# A nanobody at the tryptophan of ribonuclease P protein component 2

A tryptophan projected from a helix of the target, ribonuclease P protein component 2 from a Candidatus Bathyarchaeota archaeon. The starting nanobody lay across this helix and reached a neighbouring strand and loop.

Target sequence: MRRRYMLVKIDSEKGVDGRDFQNAVWSSIICLFGEYGASQVEVNLIEYDREKGTAILRCPHKALSIVRAAMAAITRINNVEAAVHVLLVSGTLRALRKKSEEIFMRGKTKSNMLKQS

Starting nanobody: QVQLQESGGGLVQAGGSLRLSCAASGRISSFSIMGWYRQAPGKEREFVATITSSGTTMYADSVKGRFTISRDNAKNTVYLQMNSLKPEDTAVYYCAAYLLPRTGDLIFTKPRSYWGQGTQVTVSS

Structure prediction before any mutation:
């Protein structure tokens, strides 16, 4: 079974607990696709960083569009406005982390250049 | 195991109101999702509403503005307030609970679902 990894950013005015995020994703899947659709989808929370508001999710390739749609439909978590953005998608965790590091290093290099100027 | 028992169904005239209750027993995580589905004769079971343990709600379009889901975590009970009832709301209403596996390694499968026996709601014209 081919799997996809997603780097996800959670934007909310309050910090979001990993369990609340996971509940929001599954509630959205249930709402949009019903019990049958929810039973056909496996979604795993691989990593969660509350301070950065980032998460790594894994799902089967065939479920990717369902999971992305469910996350896009989230507008509130804990009755606080929230938005969930998929930043990167990759076939392996290693490739995802490498791409994430490249994005982080570009931002760090930009910041360092501005400070030195 | 989670056991769910619905109550509050009955016969009501169109435009009336009913309040359904679903009491959950057994071991329940405070992070569970609870909700309501309904099934009319000859139709597929359809989503009505969900509520998370933190109180976030979602509704089917057909019931928005008329139905309100709420939850008392201390009593492990979920409620469905149904206002402005229509004959089309006639169905068996099922309570559902969804428990997400909890581990420190965060490697999981699908949520585990539990279902009540259902309670009949009949809306006469």
């Amino acid at each position: 079974m081919r799997r996809r990894y997603m780097l996800v950013k959670i934007d909310s005015e309050k910090g979001v607990d990993g369990r609340d995020f996971q509940n929001a994703v599954w509630s959205s899947i249930i709402c949009l696709f019903g019990e049958y659709g929810a039973s056909q989808v496996e979604v795993n929370l691989i990593e969660y960083d509350r301070e950065k508001g980032t998460a790594i999710l894994r799902c089967p390739h065939k479920a990717l569009s369902i999971v992305r749609a469910a996350m896009a439909a989230i507008t509130r978590i804990n009755n606080v406005e929230a938005a969930v953005h998929v930043l990167l998608v990759s076939g392996t965790l290693r490739a995802l982390r490498k791409k994430s590091e490249e994005i982080f290093m570009r931002g760090k290099t930009k910041s360092n250049m501005l400070k030195q100027s | 195991q989670v056991q769910l028992q619905e109550s509050g169904g009955g016969l009501v005239q169109a435009g009336g109101s009913l309040r359904l209750s679903c009491a959950a027993s057994g071991r329940i995580s405070s992070f569970s999702i609870m909700g309501w589905y309904r099934q009319a004769p000859g139709k597929e079971r359809e989503f009505v509403a969900t509520i998370t343990s933190s109180g976030t709600t979602m509704y089917a379009d057909s019931v928005k503005g008329r139905f309100t889901i709420s939850r008392d975590n201390a009593k492990n009970t979920v409620y469905l307030q149904m206002n402005s009832l229509k004959p089309e709301d006639t169905a068996v209403y099922y309570c559902a609970a969804y428990l997400l596996p909890r581990t420190g390694d965060l490697i999981f499968t699908k949520p585990r679902s539990y279902w009540g026996q259902g309670t009949q709601v009949t809306v006469s014209s």

All structures and binding effects described here were computed, not measured. Each round made replacements in the incumbent, the best binder so far. Numbering is sequential along each chain and follows no antibody scheme.

Initially, the binder's Ile33 in CDR1 and its Leu100 and Pro111 in CDR3 rested against that tryptophan, Trp26. CDR2 hydrogen-bonded to target Ser27, Asn78 and Asn79, while framework aromatics covered target Ile30, Cys31 and Glu35.

## The Trp26 helix and its flanks

In round 1, Thr50→Ile/Gly55→Ser/Thr109→Asn was predicted to loosen the binder's grip relative to the starting design. Thr50 had hydrogen-bonded to target Ser27 and the Gly55 backbone to target Asn79, while Thr109 had only grazed target Trp26 and Val43. The variant could not be placed reliably. Losing the Thr50 hydroxyl was a plausible cost, though the other replacements may have contributed.

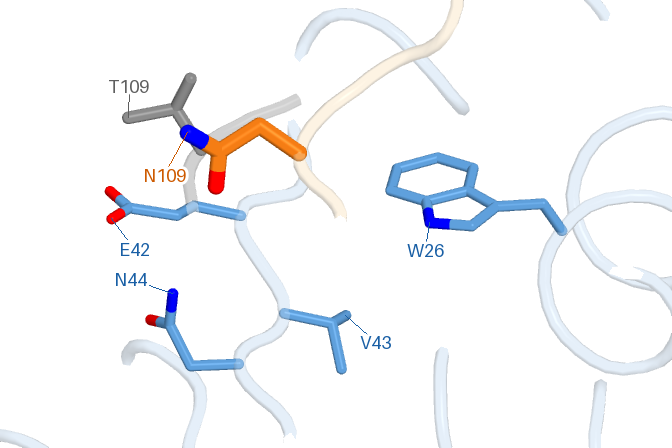
Thr109→Asn near target Trp26, Val43 and Asn44, with the old side chain gray, the new one orange and target residues blue. In every panel, a dashed line is a polar contact in that particular model; the text follows the consensus of the predictions, so the two can differ.

The round 2 variant, Ile33→Tyr, behaved in the model as a severely compromised binder. Ile33 had fitted against Asn23, Trp26 and Ser27 on one face of the target helix. No dependable structure emerged with tyrosine, whose long, rigid ring probably needed more room than that face allowed.

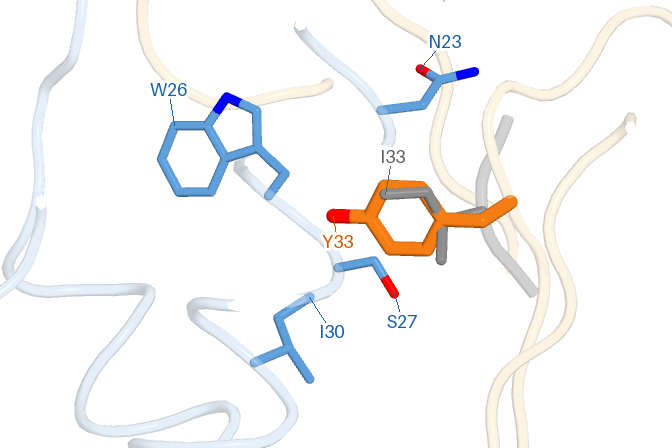
Ile33→Tyr beside target Asn23, Trp26, Ser27 and Ile30.

For round 3, our model estimated that Phe31→Gln/Thr109→Ile/Lys110→Trp diminished binding. Phe31 had leaned on target Arg19. Lys110 had lain along target Ser39 and Glu42, hydrogen-bonding to the backbone of the former. The new contacts were uncertain, but a stiff indole may have been a poor substitute for lysine's flexible reach.

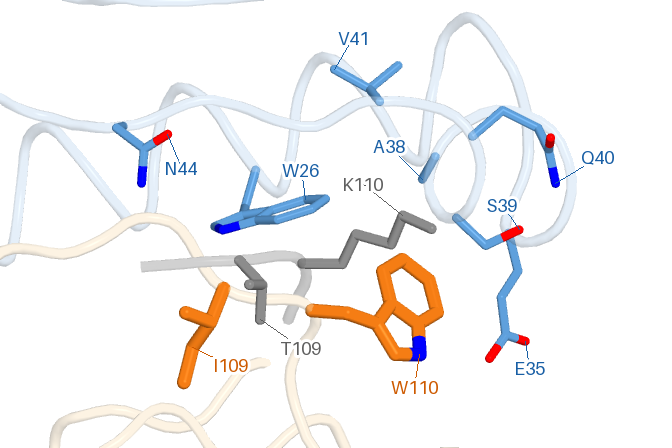
Lys110→Trp and Thr109→Ile with target Trp26, Ser39, Val41 and Asn44.

In round 4, the predicted consequence of Ser54→Tyr/Arg102→Gln was greatly weakened binding. Ser54 had hydrogen-bonded to target Asn78, and Arg102 had sat near the like charge of target Arg19. Removing that repulsion might have helped, so suspicion fell on the bulky tyrosine, although the pair yielded no trustworthy structure.

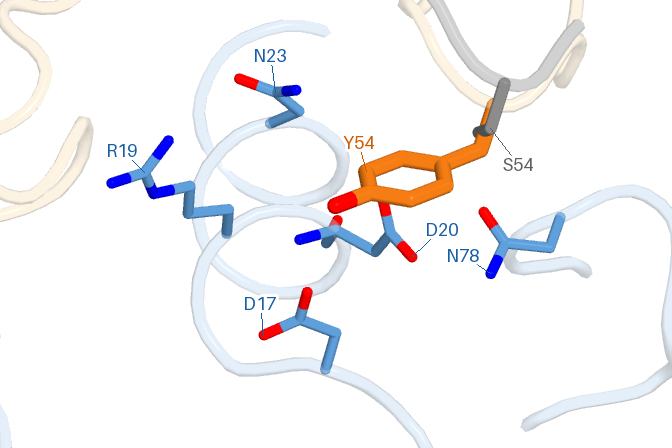
Ser54→Tyr, laid onto the earlier design's pose, near target Arg19, Asp20, Asn23 and Asn78.

Once Lys110→Leu was made alone in round 5, the binder was expected to hold the target far more loosely. Its placement was unresolved, but a leucine side chain cannot donate lysine's hydrogen bond to the backbone of target Ser39. This suggested that the position needed a polar tip.

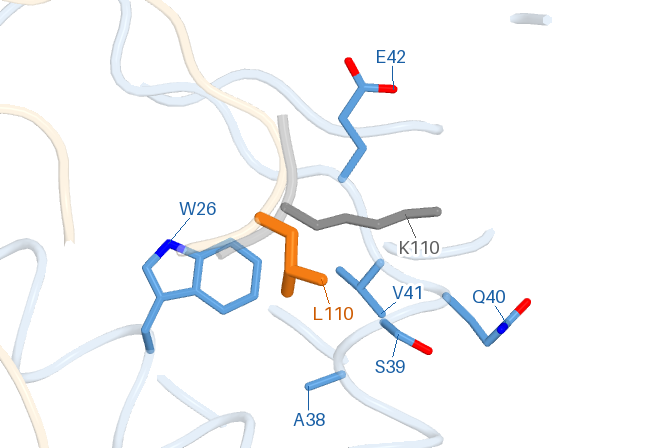
Lys110→Leu among target Trp26, Ser39, Val41 and Glu42.

In round 6, Thr56→Asn/Phe108→Leu/Lys110→Gln was modelled as roughly equivalent to the incumbent. Gln110 kept the bond to target Ser39, implying that a neutral donor could serve there. Asn56 bonded to the target backbone at Arg76 instead of Asn78 and Asn79, and position 108 exchanged a backbone bond to target Asn44 for contact with target Gln22. Binder Thr109 gained a backbone bond to target Val43, while binder Gly55 lost its bond to target Asn79. These changes apparently balanced, and the starting design stayed the incumbent.

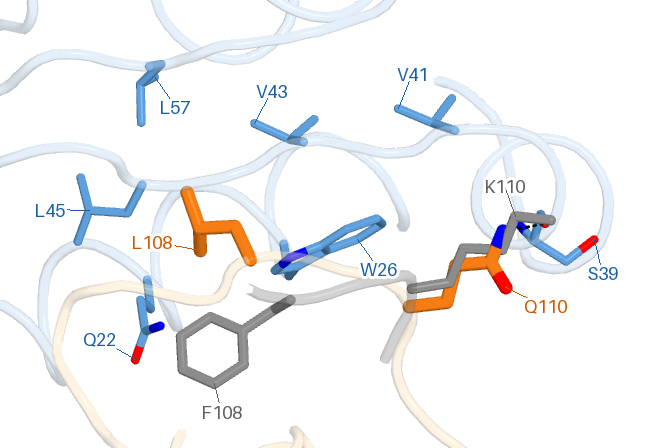
Lys110→Gln and Phe108→Leu with target Gln22, Trp26, Ser39 and Leu45.

Our model estimated that Leu100→Phe/Lys110→Arg, in round 7, boosted binding. Arg110 lay against target Trp26 and Ser39 and hydrogen-bonded to the target backbone at both Ser39 and Val41, as suits a flat guanidinium group with several donors. Phe100 kept leucine's contacts with target Gln22 and Trp26 but not Asn23. Nearby, binder Leu106 gained contact with target Gly18 and Arg19, and binder Phe108 with target Phe21. Neither replacement could be credited alone, and both were carried forward.

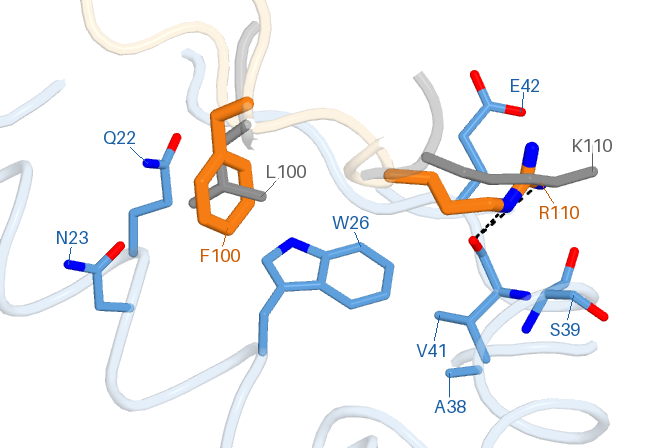
Lys110→Arg and Leu100→Phe around target Gln22, Trp26, Ser39 and Val41.

## The Glu35 patch and the Asn78 loop

Round 8 brought Tyr98→Leu, and its computed consequence was much weaker binding than the new incumbent's. Tyr98 had covered target Ile30 while hydrogen-bonding to target Glu35. Leucine gave no reliable complex; shorter and wholly nonpolar, it presumably could not serve both partners.

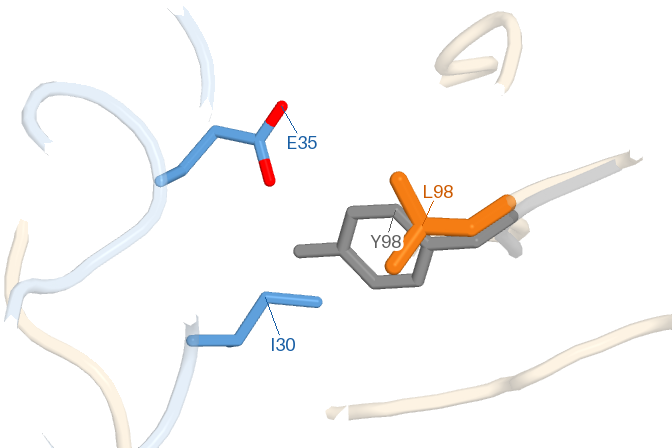
Tyr98→Leu opposite target Ile30 and Glu35.

With Ser54→Phe/Arg110→Tyr in round 9, the predicted grip became far looser. Ser54 had nestled against target Asn78 and bonded to it, and Arg110 had engaged the target backbone at Ser39 and Val41. Where the two rings would settle was unclear, and either could have disrupted those polar contacts.

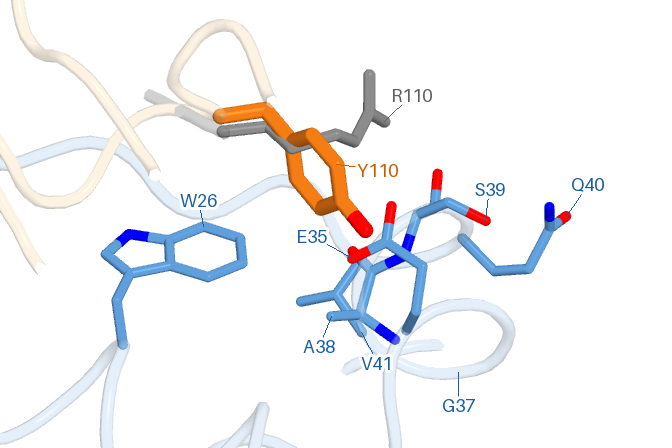
Arg110→Tyr, superimposed on the earlier design's pose, near target Trp26, Ser39 and Val41.

The round 10 variant, Ser32→Lys/Ser54→His, behaved computationally as a much poorer binder. Ser32 had merely brushed target Asn23, whereas Ser54 had held target Asn78. No credible arrangement was found. Every ring tried at binder position 54 had accompanied a large loss, suggesting limited space, though none was tested alone.

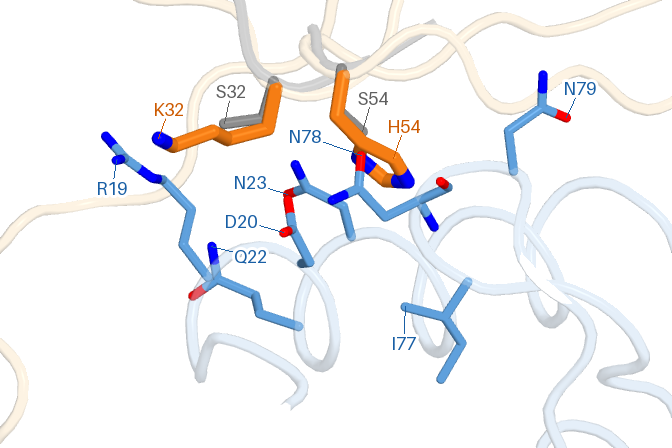
Ser54→His and Ser32→Lys, laid onto the earlier design's pose, near target Asn23, Asn78 and Asn79.

In round 11, Tyr98→Arg was estimated to diminish binding sharply. Arginine could in principle pair with target Glu35, but no convincing structure supported such a salt bridge. Complementary charge seemed insufficient to replace an aromatic ring seated on target Ile30.

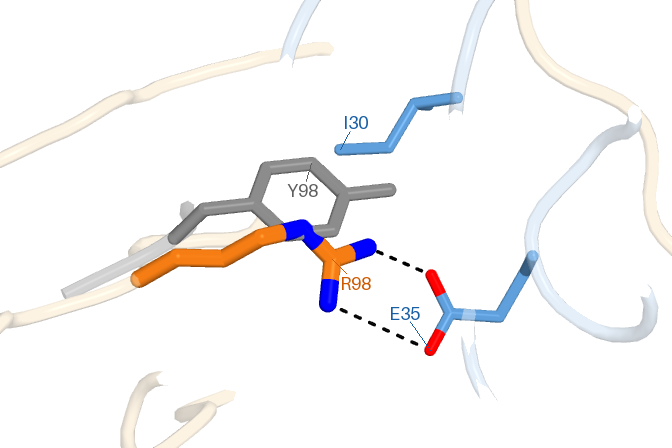
Tyr98→Arg beside target Ile30 and Glu35.

The predicted consequence of Tyr98→Trp in round 12 was weakened binding, though less severely than with leucine or arginine. Tryptophan retained both the contact with target Ile30 and the bond to target Glu35, which may have limited the damage. The contacts did not explain the remaining deficit, and the round 7 design remained the incumbent.

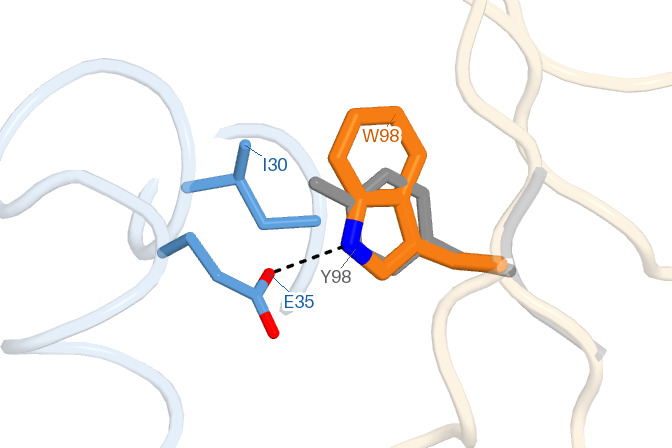
Tyr98→Trp with target Ile30 and Glu35.

## The Leu45 strand and the start of the helix

Once Ile107→Leu was made in round 13, the binder was predicted to grip more tightly. Ile107 had made no steady contact, whereas Leu107 rested on target Leu45 and formed a backbone-to-backbone hydrogen bond with it. Moving the side-chain branch away from the main chain may have let CDR3 approach the strand. The backbone of binder Phe31 also gained a bond to target Asn23, and Leu107 was kept.

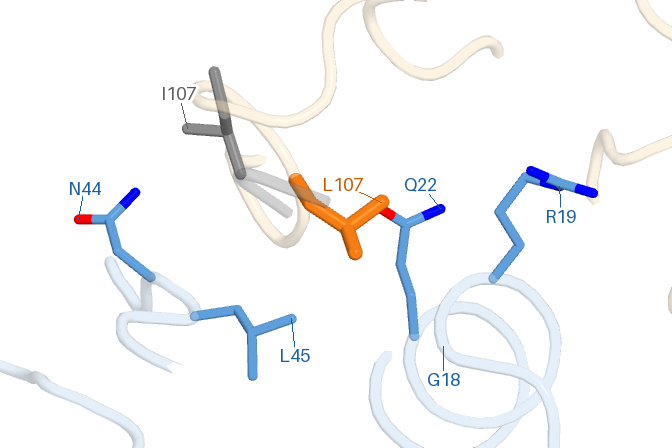
Ile107→Leu near target Gly18, Arg19, Asn44 and Leu45.

In round 14, the Phe108→Leu variant was modelled as an improved binder. Both side chains touched target Phe21, Gln22, Val25, Val43, Asn44, Leu45 and Leu57, and the binder backbone kept its bonds to target Gln22 and Trp26. Binder Leu107 gained contact with target Gly18, while binder Phe31 lost its hold on target Arg19 and Asn23, as did binder Tyr37 on target Ile30.

These contacts offered no clear explanation, although leucine may have fitted more comfortably between helix and strand. In round 6, different neighbours or accompanying replacements could have masked that benefit. This time Leu108 entered the incumbent.

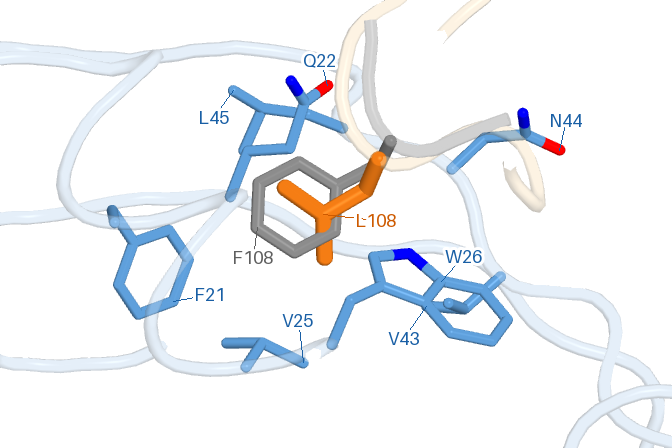
Phe108→Leu among target Phe21, Gln22, Val25, Val43 and Leu45.

For round 15, our model estimated that Ser30→Arg/Ser32→Gly/Arg102→Ser strengthened binding. Arg102 by then had no steady partner, whereas Ser102 bonded through its backbone to target Arg19, perhaps approaching more easily without a positive charge. Position 30 still made no lasting contact, and position 32 still only skimmed target Asn23. Binder Ser53 gained a bond to that asparagine, and binder Thr50 recovered its bond to target Ser27. All three replacements were retained, their separate contributions unknown.

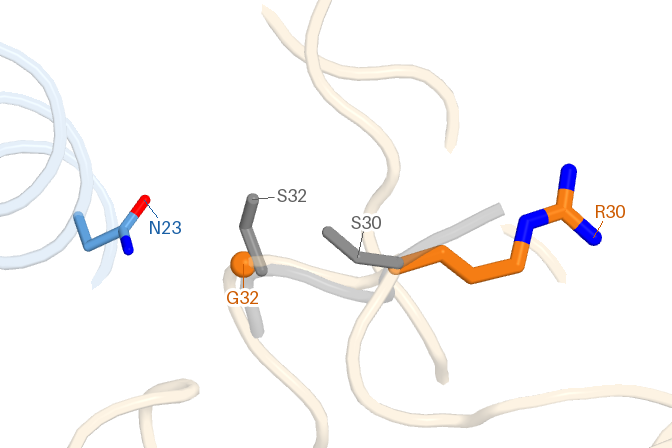
Ser32→Gly and Ser30→Arg with target Asn23.

## The whole interface

The round 15 design was the best overall, with predicted binding far better than at the start. It carried Ser30→Arg/Ser32→Gly/Leu100→Phe/Arg102→Ser/Ile107→Leu/Phe108→Leu/Lys110→Arg.

Final nanobody: QVQLQESGGGLVQAGGSLRLSCAASGRISRFGIMGWYRQAPGKEREFVATITSSGTTMYADSVKGRFTISRDNAKNTVYLQMNSLKPEDTAVYYCAAYLFPSTGDLLLTRPRSYWGQGTQVTVSS

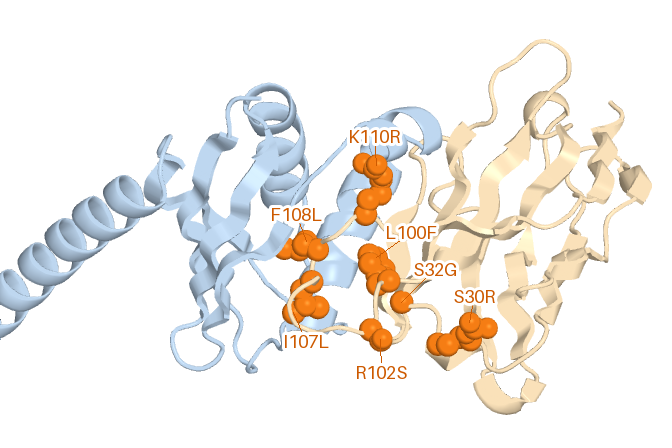
The final complex, with the target pale blue, the binder pale orange and side chains differing from the start as orange spheres.

The predictions favored a binder that surrounded target Trp26 with Ile33, Phe100, Arg110 and Pro111. Position 110 was best served by a long, flexible hydrogen-bond donor reaching the target backbone around Ser39 and Val41. Leucines were preferred at 107, against target Leu45, and at 108, in the largely hydrophobic pocket between helix and strand. Tyrosine was the best residue tried at 98, spanning target Ile30 and Glu35.

In CDR2, the favored design kept small hydroxyl residues at 50, 53, 54 and 56, bonding to target Asn23, Ser27, Asn78 and Asn79. Binder Tyr37, Phe47, Met58 and Trp115 supplied further packing but were never varied.

The predictions argued against tyrosine at binder position 33, leucine at 110, and leucine, arginine or tryptophan at 98. Less certainly, because the evidence came from combined replacements, they also discouraged aromatic rings at 54 and 110 and a positive charge facing target Arg19.